# Antibody edits at the interface with a lumazine-binding protein

The target was a bacterial lumazine-binding protein.

Target sequence: MSIEKMPVLVEAVNLYFQALHECDLEKFDQVFHSSCSLFDTDDGKLTVVPIADYRRVIAERVSPMSKGQPRDDALISADFLSADTSVTKVRLRIHDKVFIDHLNWAYVDGSFMIVAKLWHDISTAPA

Starting antibody Fv: VH: QVQLVQSGAEVKKPGASVKVSCKASGYTHKLYAMHWVRQAPGQGLEWMGYIMHYWYAIKYNEKFKGKATMTSDTSASTAYMELSSLRSDDTAVYYCARSDFLERAMDYWGQGTTVTVSS VL: DIVMTQSPSTLSASVGDRVTITCKASQSIEYFLAWYQQKPGKAPKLLISDANTLQSGVPSRFSGSGSGTEFTLTISSLQPDDFATYFCQQSFAWPLTFGQGTKLEIK

Structure prediction before any mutation:
Amino acid sequence: MSIEKMPVLVEAVNLYFQALHECDLEKFDQVFHSSCSLFDTDDGKLTVVPIADYRRVIAERVSPMSKGQPRDDALISADFLSADTSVTKVRLRIHDKVFIDHLNWAYVDGSFMIVAKLWHDISTAPA
Amino acid sequence: QVQLVQSGAEVKKPGASVKVSCKASGYTHKLYAMHWVRQAPGQGLEWMGYIMHYWYAIKYNEKFKGKATMTSDTSASTAYMELSSLRSDDTAVYYCARSDFLERAMDYWGQGTTVTVSS
Amino acid sequence: DIVMTQSPSTLSASVGDRVTITCKASQSIEYFLAWYQQKPGKAPKLLISDANTLQSGVPSRFSGSGSGTEFTLTISSLQPDDFATYFCQQSFAWPLTFGQGTKLEIK
């Protein structure tokens, strides 16, 4: 098993967390591959969001950072399919929502890029 | 089915504010934007802005920044648009309308709320 | 802002006529154009999205065409129910903008 790129992957995951916390499009472009799509399912209905549309959402989003929200995120697990292919499970808070993401990473042109994201809001149950 | 039901007509004096509600039902809000569109008497349609609560995204037409405030309450499935410092030229019908956030065409519309501003 | 200009402003036609309404954009909007029908006292109804995609439940006599800066809405055989005002709307850029409307009157 090649885990030698684990530190590089962890840096990419942190850049992902920064991009979303700040709604920073430069950081976003450094971690999301242009072919990426995002997926979720609710009540058997598939949601598909191409990365270009998600980028527009990030551009227009009121960032957690702008509201004084501290970062609240964690890398839960990472699995390597190969030295250049990995899956990570992460958790992050965006405002009043908590998400679990499964991120699929490909090492391309010297960095890990997200090529698919499966997400789900786990905060819908009442407190 | 998809329904957008707006609050009733309002008559206001200049300088007051008004808050129009739009209760949405029959769909999952995650993928849809709620737009606000106004139509002055005998006039065309004018886009005021949209809100996507799930995504924390809000976009205003610059013309309405400071005049209009859009909010939402997802527990009540209700979008709101508040107009402040009302003037007689704010008299119009105000519509809520949804779009798929991937498409910006508005496929379902509320019935409209008439706001009349007169002394 | 992208200005949407419709022509004609008013159109009179008979039942059974083929009518065409034109919408011109002040810059290219590619295919990001919608057409709406509005009857007096009612909210607009979406007829066509993405220049030529007919919405569910809209009669097949309605069609849209065009790309770039010039678009048309065609009603192939006018029916009494088609008396209304028609609006185009670009969805290419913020702010979203509408044409000024075309009032279709049935002779």

All structures and outcomes described here were computed, and none was measured in an experiment.

## The heavy-chain loops

The first mutant had arginine in place of H:Tyr56 (H: and L: mark the antibody's heavy and light chains, each numbered sequentially, and target residues carry no prefix). This CDR-H2 tyrosine lay against the target's Ile94, His95 and Lys97, hydrogen-bonded to Asp96 and paired backbones with Val62. The mutant was a far poorer predicted binder than the starting design, which remained the reference, meaning the best design so far. No reliable pose emerged. Arginine probably could not fill the ring's place, and it would have brought positive charge near Lys97.

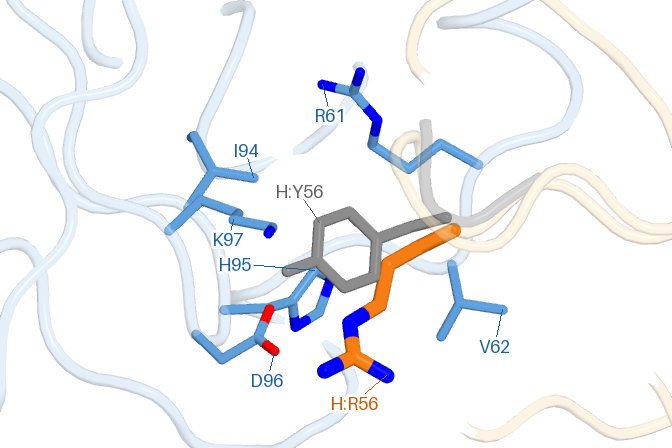
Arginine (orange) in place of H:Tyr56 (gray), with target residues in blue, including Val62, Ile94, His95, Asp96 and Lys97. Dashes in these pictures mark polar contacts in a single prediction; the text goes by what most predictions agree on, which may be fewer bonds.

Next came alanine in place of H:Lys30, which formed salt bridges with Asp40 and Asp42, and valine in place of H:Leu102, which rested on Asp53. The modelled interface deteriorated sharply, leaving no trustworthy contacts. Losing the charge pairs was a plausible cause, although the two edits were not separated.

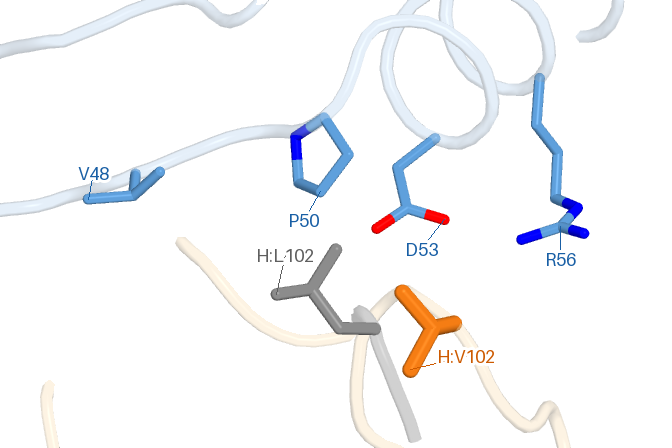
Valine in place of H:Leu102, with target Val48, Pro50, Asp53 and Arg56.

Serine in place of H:Lys30, the partner of those two aspartates, was paired with alanine in place of H:Ser99, which had no lasting target contact. This too was a much poorer predicted binder, with no dependable pose. Having the lysine's removal in common with the previous mutant strengthened the inference that the acidic patch needed a positive partner.

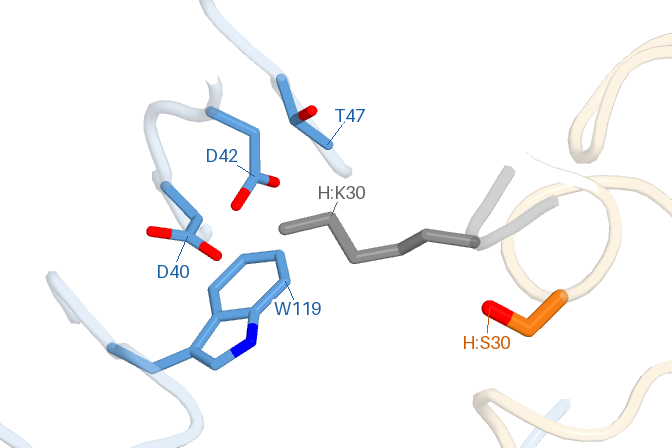
Serine in place of H:Lys30, overlaid on the reference pose, with target Asp40, Asp42, Thr47 and Trp119.

Another mutant combined serine in place of H:Tyr32 with glutamate in place of H:Trp55. The tyrosine made no regular contact, whereas the tryptophan sat against Val57 and Trp119 and had a backbone hydrogen bond with Arg61. The modelled interface deteriorated severely, and the antibody could not be placed with confidence. A carboxylate would suit that nonpolar surface badly, though the serine may also have contributed.

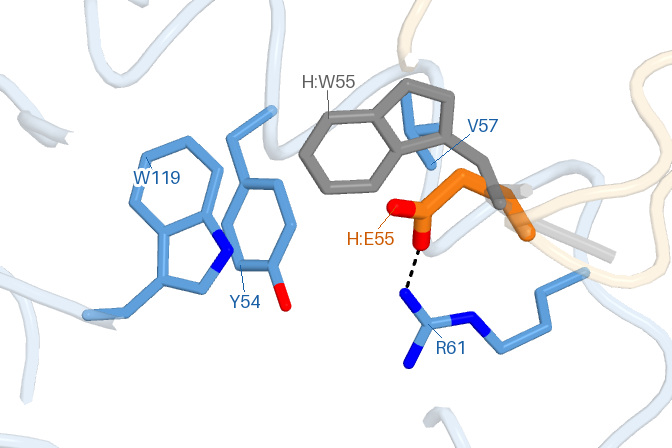
Glutamate in place of H:Trp55, with target Tyr54, Val57, Arg61 and Trp119.

Asparagine in place of H:Leu31, which leaned on Thr47, was tested with valine in place of H:Phe101, which covered Val49 and Val57. The result was a far poorer predicted binder whose position was uncertain. Valine may have been too short to span the two target valines, but its effect could not be told from the asparagine's.

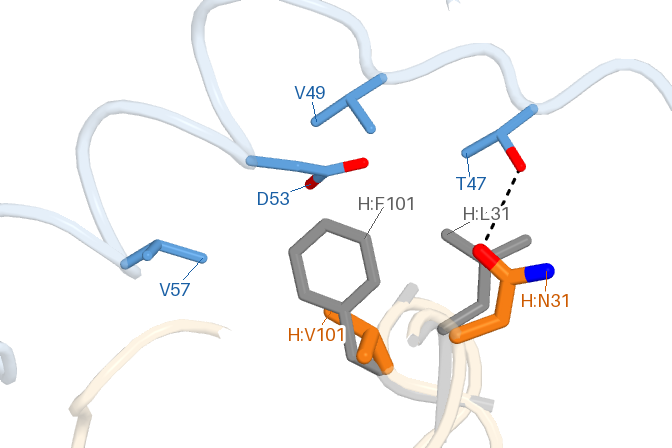
Valine in place of H:Phe101 and asparagine in place of H:Leu31, with target Thr47, Val49, Asp53 and Val57.

Lysine in place of H:Tyr56 revisited the residue that met Val62 and the stretch from Ile94 to Lys97. As with arginine, the modelled interface deteriorated greatly and no convincing pose was found. Both results suggested that a flexible, positive side chain could not stand in for the ring and its hydroxyl, even with Asp96 nearby.

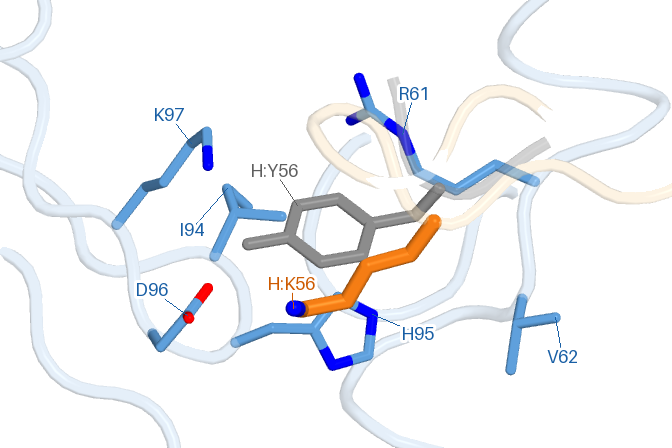
Lysine in place of H:Tyr56, overlaid on the reference pose, with target Val62 and Ile94 through Lys97.

## Around the target's Asp53 and Trp119

Proline in place of H:Leu102 altered the CDR-H3 residue lying on Asp53. The modelled interface held about level, and the reference was kept. Proline made no persistent contact, but salt bridges appeared from H:Glu103 to Arg56 and from H:Arg104 to Asp53, and H:Lys30 settled against Thr47. These gains may have offset the lost leucine packing.

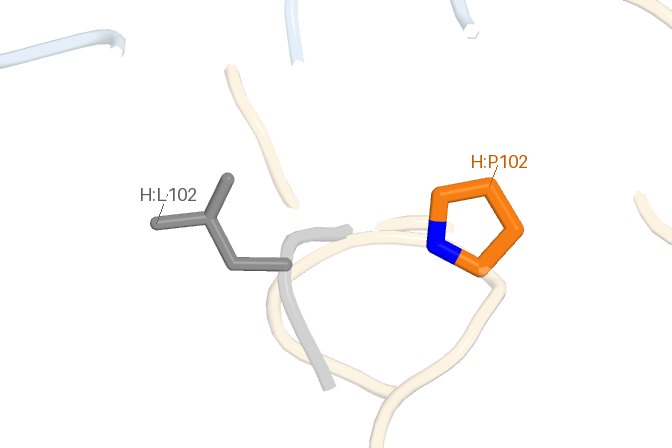
Proline in place of H:Leu102, with the reference antibody overlaid on the new pose.

A triple mutant carried serine in place of H:Lys30, tyrosine in place of H:Trp55 and aspartate in place of L:Ala93. The lysine had bridged Asp40 and Asp42, the tryptophan had met Val57, Arg61 and Trp119, and the alanine had no regular partner. This was a much poorer predicted binder, without a credible pose. The missing charge, the smaller ring or the added acid could each have contributed.

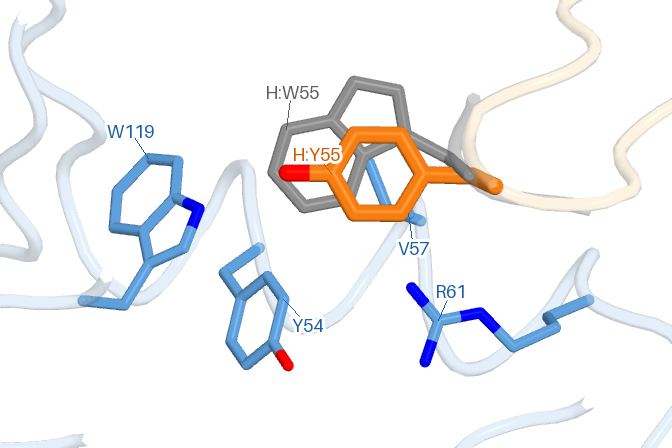
Tyrosine in place of H:Trp55, with target Tyr54, Val57, Arg61 and Trp119.

Isoleucine in place of H:Tyr54 changed a residue that lay along Lys97 and hydrogen-bonded to Trp119. With this single edit the modelled interface deteriorated steeply, and new contacts could not be assigned. Isoleucine has neither a flat ring nor a hydroxyl, so hydrophobic bulk alone was apparently not enough.

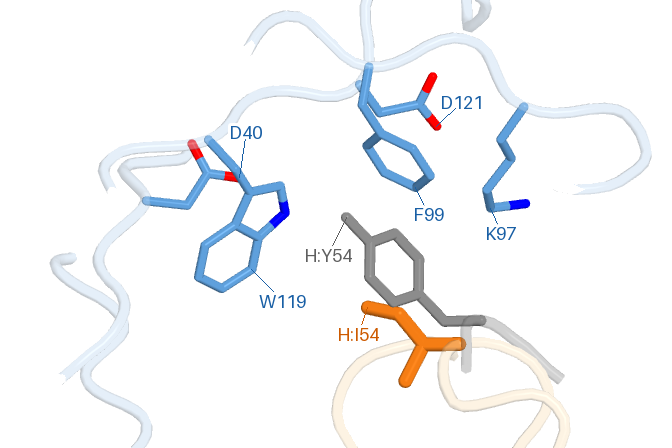
Isoleucine in place of H:Tyr54, overlaid on the reference pose, with target Asp40, Lys97, Phe99, Trp119 and Asp121.

## The Thr47 to Glu60 stretch and its surroundings

Lysine in place of H:Leu31, the residue against Thr47, came with tyrosine in place of L:Phe32, which had no consistent target contact. This mutant was a better predicted binder and became the reference. The lysine only grazed Thr47, the tyrosine found no stable partner, and H:Phe101 gained a backbone hydrogen bond with Arg56. Extra positive charge near Asp40 and Asp42 may have helped, but neither edit was tested alone.

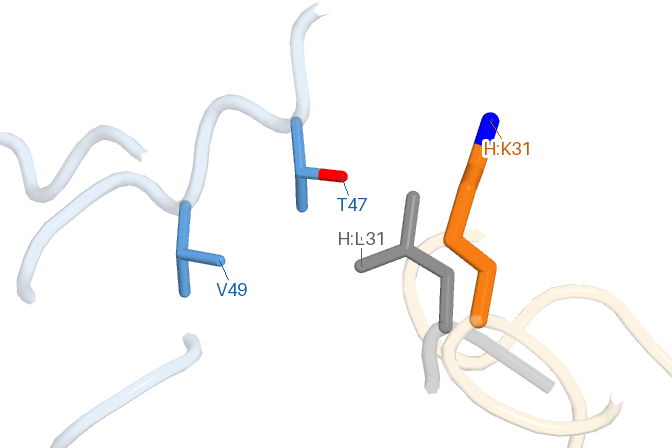
Lysine in place of H:Leu31, with target Thr47 and Val49.

That reference then received arginine in place of H:Lys59, proline in place of H:Phe101 and tyrosine in place of H:Arg104. H:Lys59 had brushed Glu60, H:Phe101 had engaged Val49, Val57 and Arg56, and H:Arg104 had stood near the similarly charged Arg56. The modelled interface deteriorated drastically, with no reliable placement. Proline removed the ring and might have distorted the loop, although the other edits could share the blame.

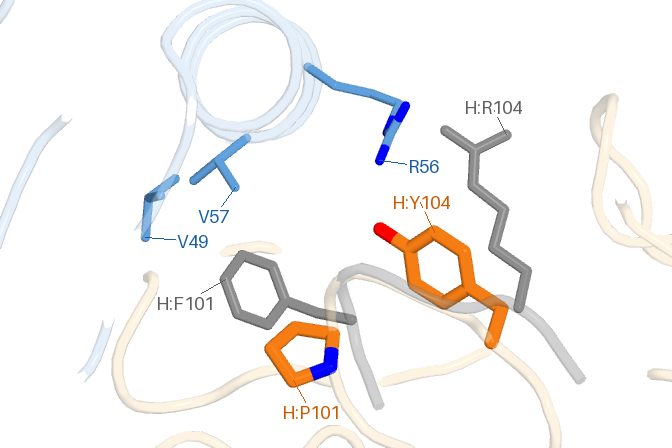
Proline in place of H:Phe101 and tyrosine in place of H:Arg104, with target Val49, Arg56 and Val57.

Glutamate in place of H:Tyr54 again changed the partner of Lys97 and Trp119. It gave a far poorer predicted binder, whose pose was unresolved. The chance of pairing with Lys97 evidently did not compensate, and together with the isoleucine result this pointed to a need for tyrosine's shape and hydrogen bonding.

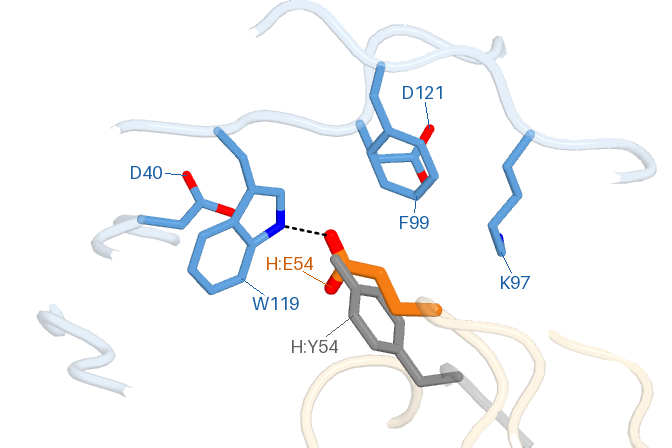
Glutamate in place of H:Tyr54, with target Asp40, Lys97, Phe99, Trp119 and Asp121.

Tyrosine in place of H:Phe101 added one hydroxyl to the residue touching Val49, Val57 and Arg56. The modelled interface deteriorated, though it kept a defined pose. The new ring retained only Val49, while Glu60 lost its packing with H:Tyr50 and its backbone pairing with H:Ile58. The hydroxyl probably fitted this nonpolar spot poorly and shifted the antibody.

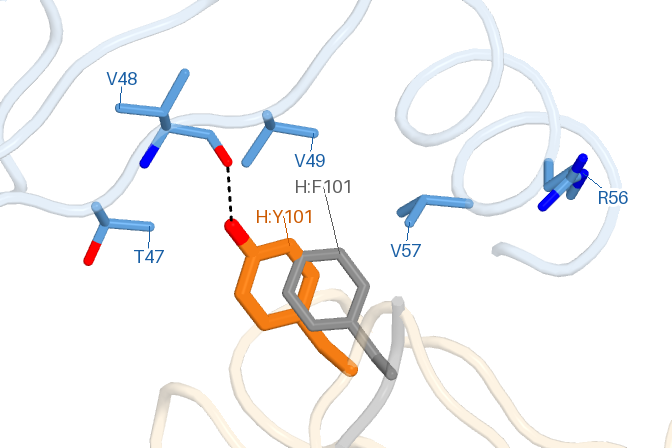
Tyrosine in place of H:Phe101, with target Thr47, Val48, Val49, Arg56 and Val57.

Valine in place of H:Lys30, phenylalanine in place of H:Tyr50 and aspartate in place of H:Leu102 were made together. The lysine had paired with Asp40 and Asp42, the tyrosine had hydrogen-bonded to Arg56 and Glu60 while resting on the latter, and the leucine had touched Asp53. The mutant was a poorer predicted binder. Valine held no contact, H:Phe50 kept only the packing, and H:Asp102 made a backbone hydrogen bond with Arg56, while H:Phe101 let go of Arg56 and Val57. However, H:His29 reached Lys45 and H:Lys31 took over both salt bridges, which may explain why this setback was milder than earlier ones involving H:Lys30.

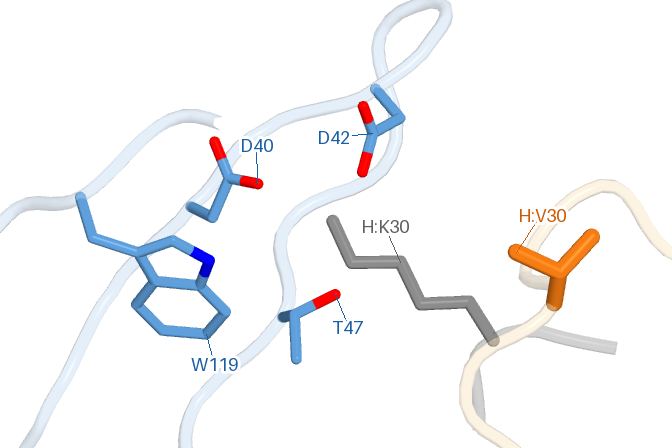
Valine in place of H:Lys30, with target Asp40, Asp42, Thr47 and Trp119.

## CDR-L3, CDR-H1 and CDR-H2

Arginine in place of L:Trp94 changed a residue that hydrogen-bonded to Glu60. The modelled interface improved, and the edit was carried into the reference. The new arginine sat near Arg56, a like charge, so its own contacts did not explain the gain. Elsewhere, H:Arg104 was no longer close to Arg56, and the Asp40 salt bridge passed from H:Lys30 to H:Lys31, so the benefit may have been indirect.

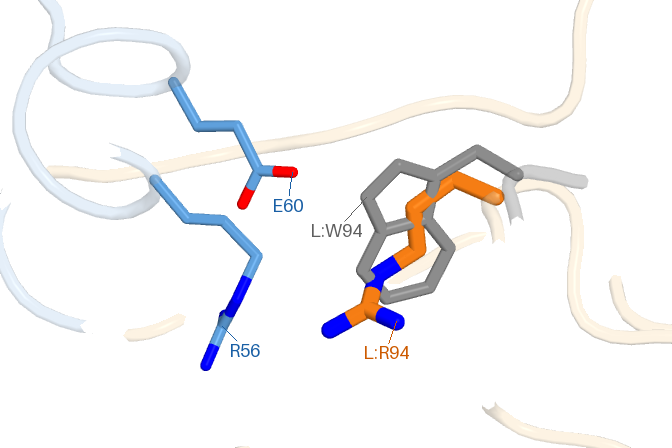
Arginine in place of L:Trp94, with target Arg56 and Glu60.

Phenylalanine in place of H:Tyr32, glutamate in place of H:Ala33 and tyrosine in place of L:Phe92 all fell at positions without sustained target contact. Together they gave a better predicted binder, which became the reference. The new residues also lacked lasting contacts, but Lys45 gained a hydrogen bond with H:His29 and a salt bridge with H:Asp100. The loops may have been repositioned, though no single edit could be credited.

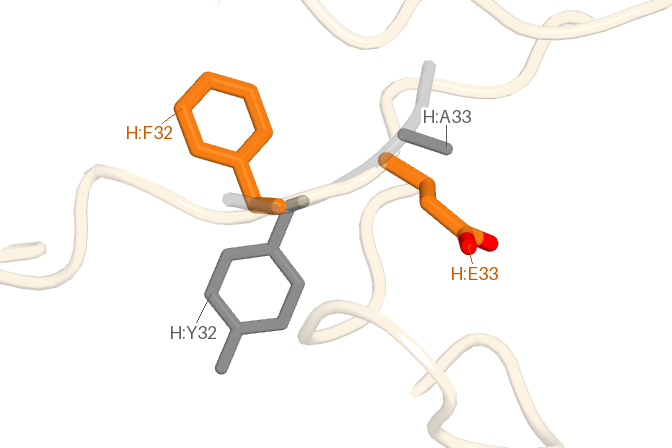
Phenylalanine in place of H:Tyr32 and glutamate in place of H:Ala33.

Glycine in place of H:Trp55 changed a residue that by then nestled against the target's Tyr54, Val57 and Trp119, with its backbone hydrogen bond to Arg61. The modelled interface deteriorated sharply, no pose could be trusted, and the reference stood. This isolated edit showed the tryptophan's importance in the model, probably as cover for that nonpolar surface, though glycine may also have loosened the loop.

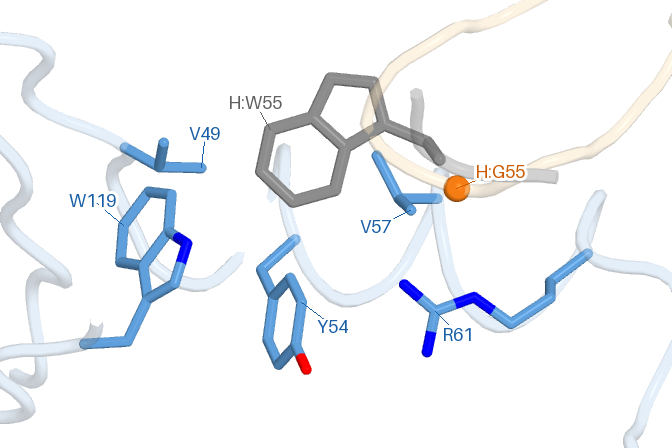
Glycine in place of H:Trp55, overlaid on the reference pose, with target Val49, Tyr54, Val57, Arg61 and Trp119.

## The whole interface

The best design was a far better predicted binder than the start. It carried lysine in place of H:Leu31, phenylalanine in place of H:Tyr32, glutamate in place of H:Ala33, tyrosine in place of both L:Phe32 and L:Phe92, and arginine in place of L:Trp94.

Its sequence: VH: QVQLVQSGAEVKKPGASVKVSCKASGYTHKKFEMHWVRQAPGQGLEWMGYIMHYWYAIKYNEKFKGKATMTSDTSASTAYMELSSLRSDDTAVYYCARSDFLERAMDYWGQGTTVTVSS VL: DIVMTQSPSTLSASVGDRVTITCKASQSIEYYLAWYQQKPGKAPKLLISDANTLQSGVPSRFSGSGSGTEFTLTISSLQPDDFATYFCQQSYARPLTFGQGTKLEIK

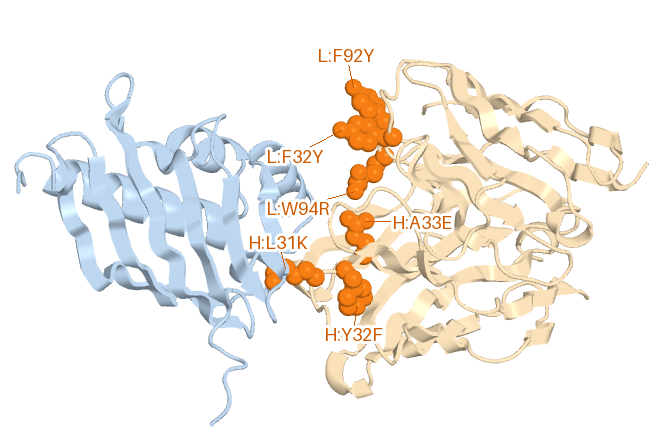
The final complex, with the target pale blue, the antibody pale orange and side chains that differ from the start as orange spheres.

The predictions favored an aromatic core: H:Tyr54 against Lys97 and Trp119, H:Trp55 over Val57 and Trp119, H:Tyr56 along Ile94 to Lys97, and H:Phe101 on Val49 and Val57. Around it, they favored lysines at heavy-chain positions 30 and 31 for Asp40 and Asp42, and polar or acidic partners for Lys45, supplied by H:His29 and H:Asp100. The best design also held Glu60 through H:Tyr50 and the backbone of H:Ile58. Arginine was preferred to tryptophan at light-chain position 94, and proline was tolerated in place of H:Leu102.

The predictions argued against replacing the core rings with small, aliphatic or charged side chains, adding a hydroxyl to H:Phe101, or leaving the two target aspartates without a positive partner, although that last lesson rested on mutants with several edits.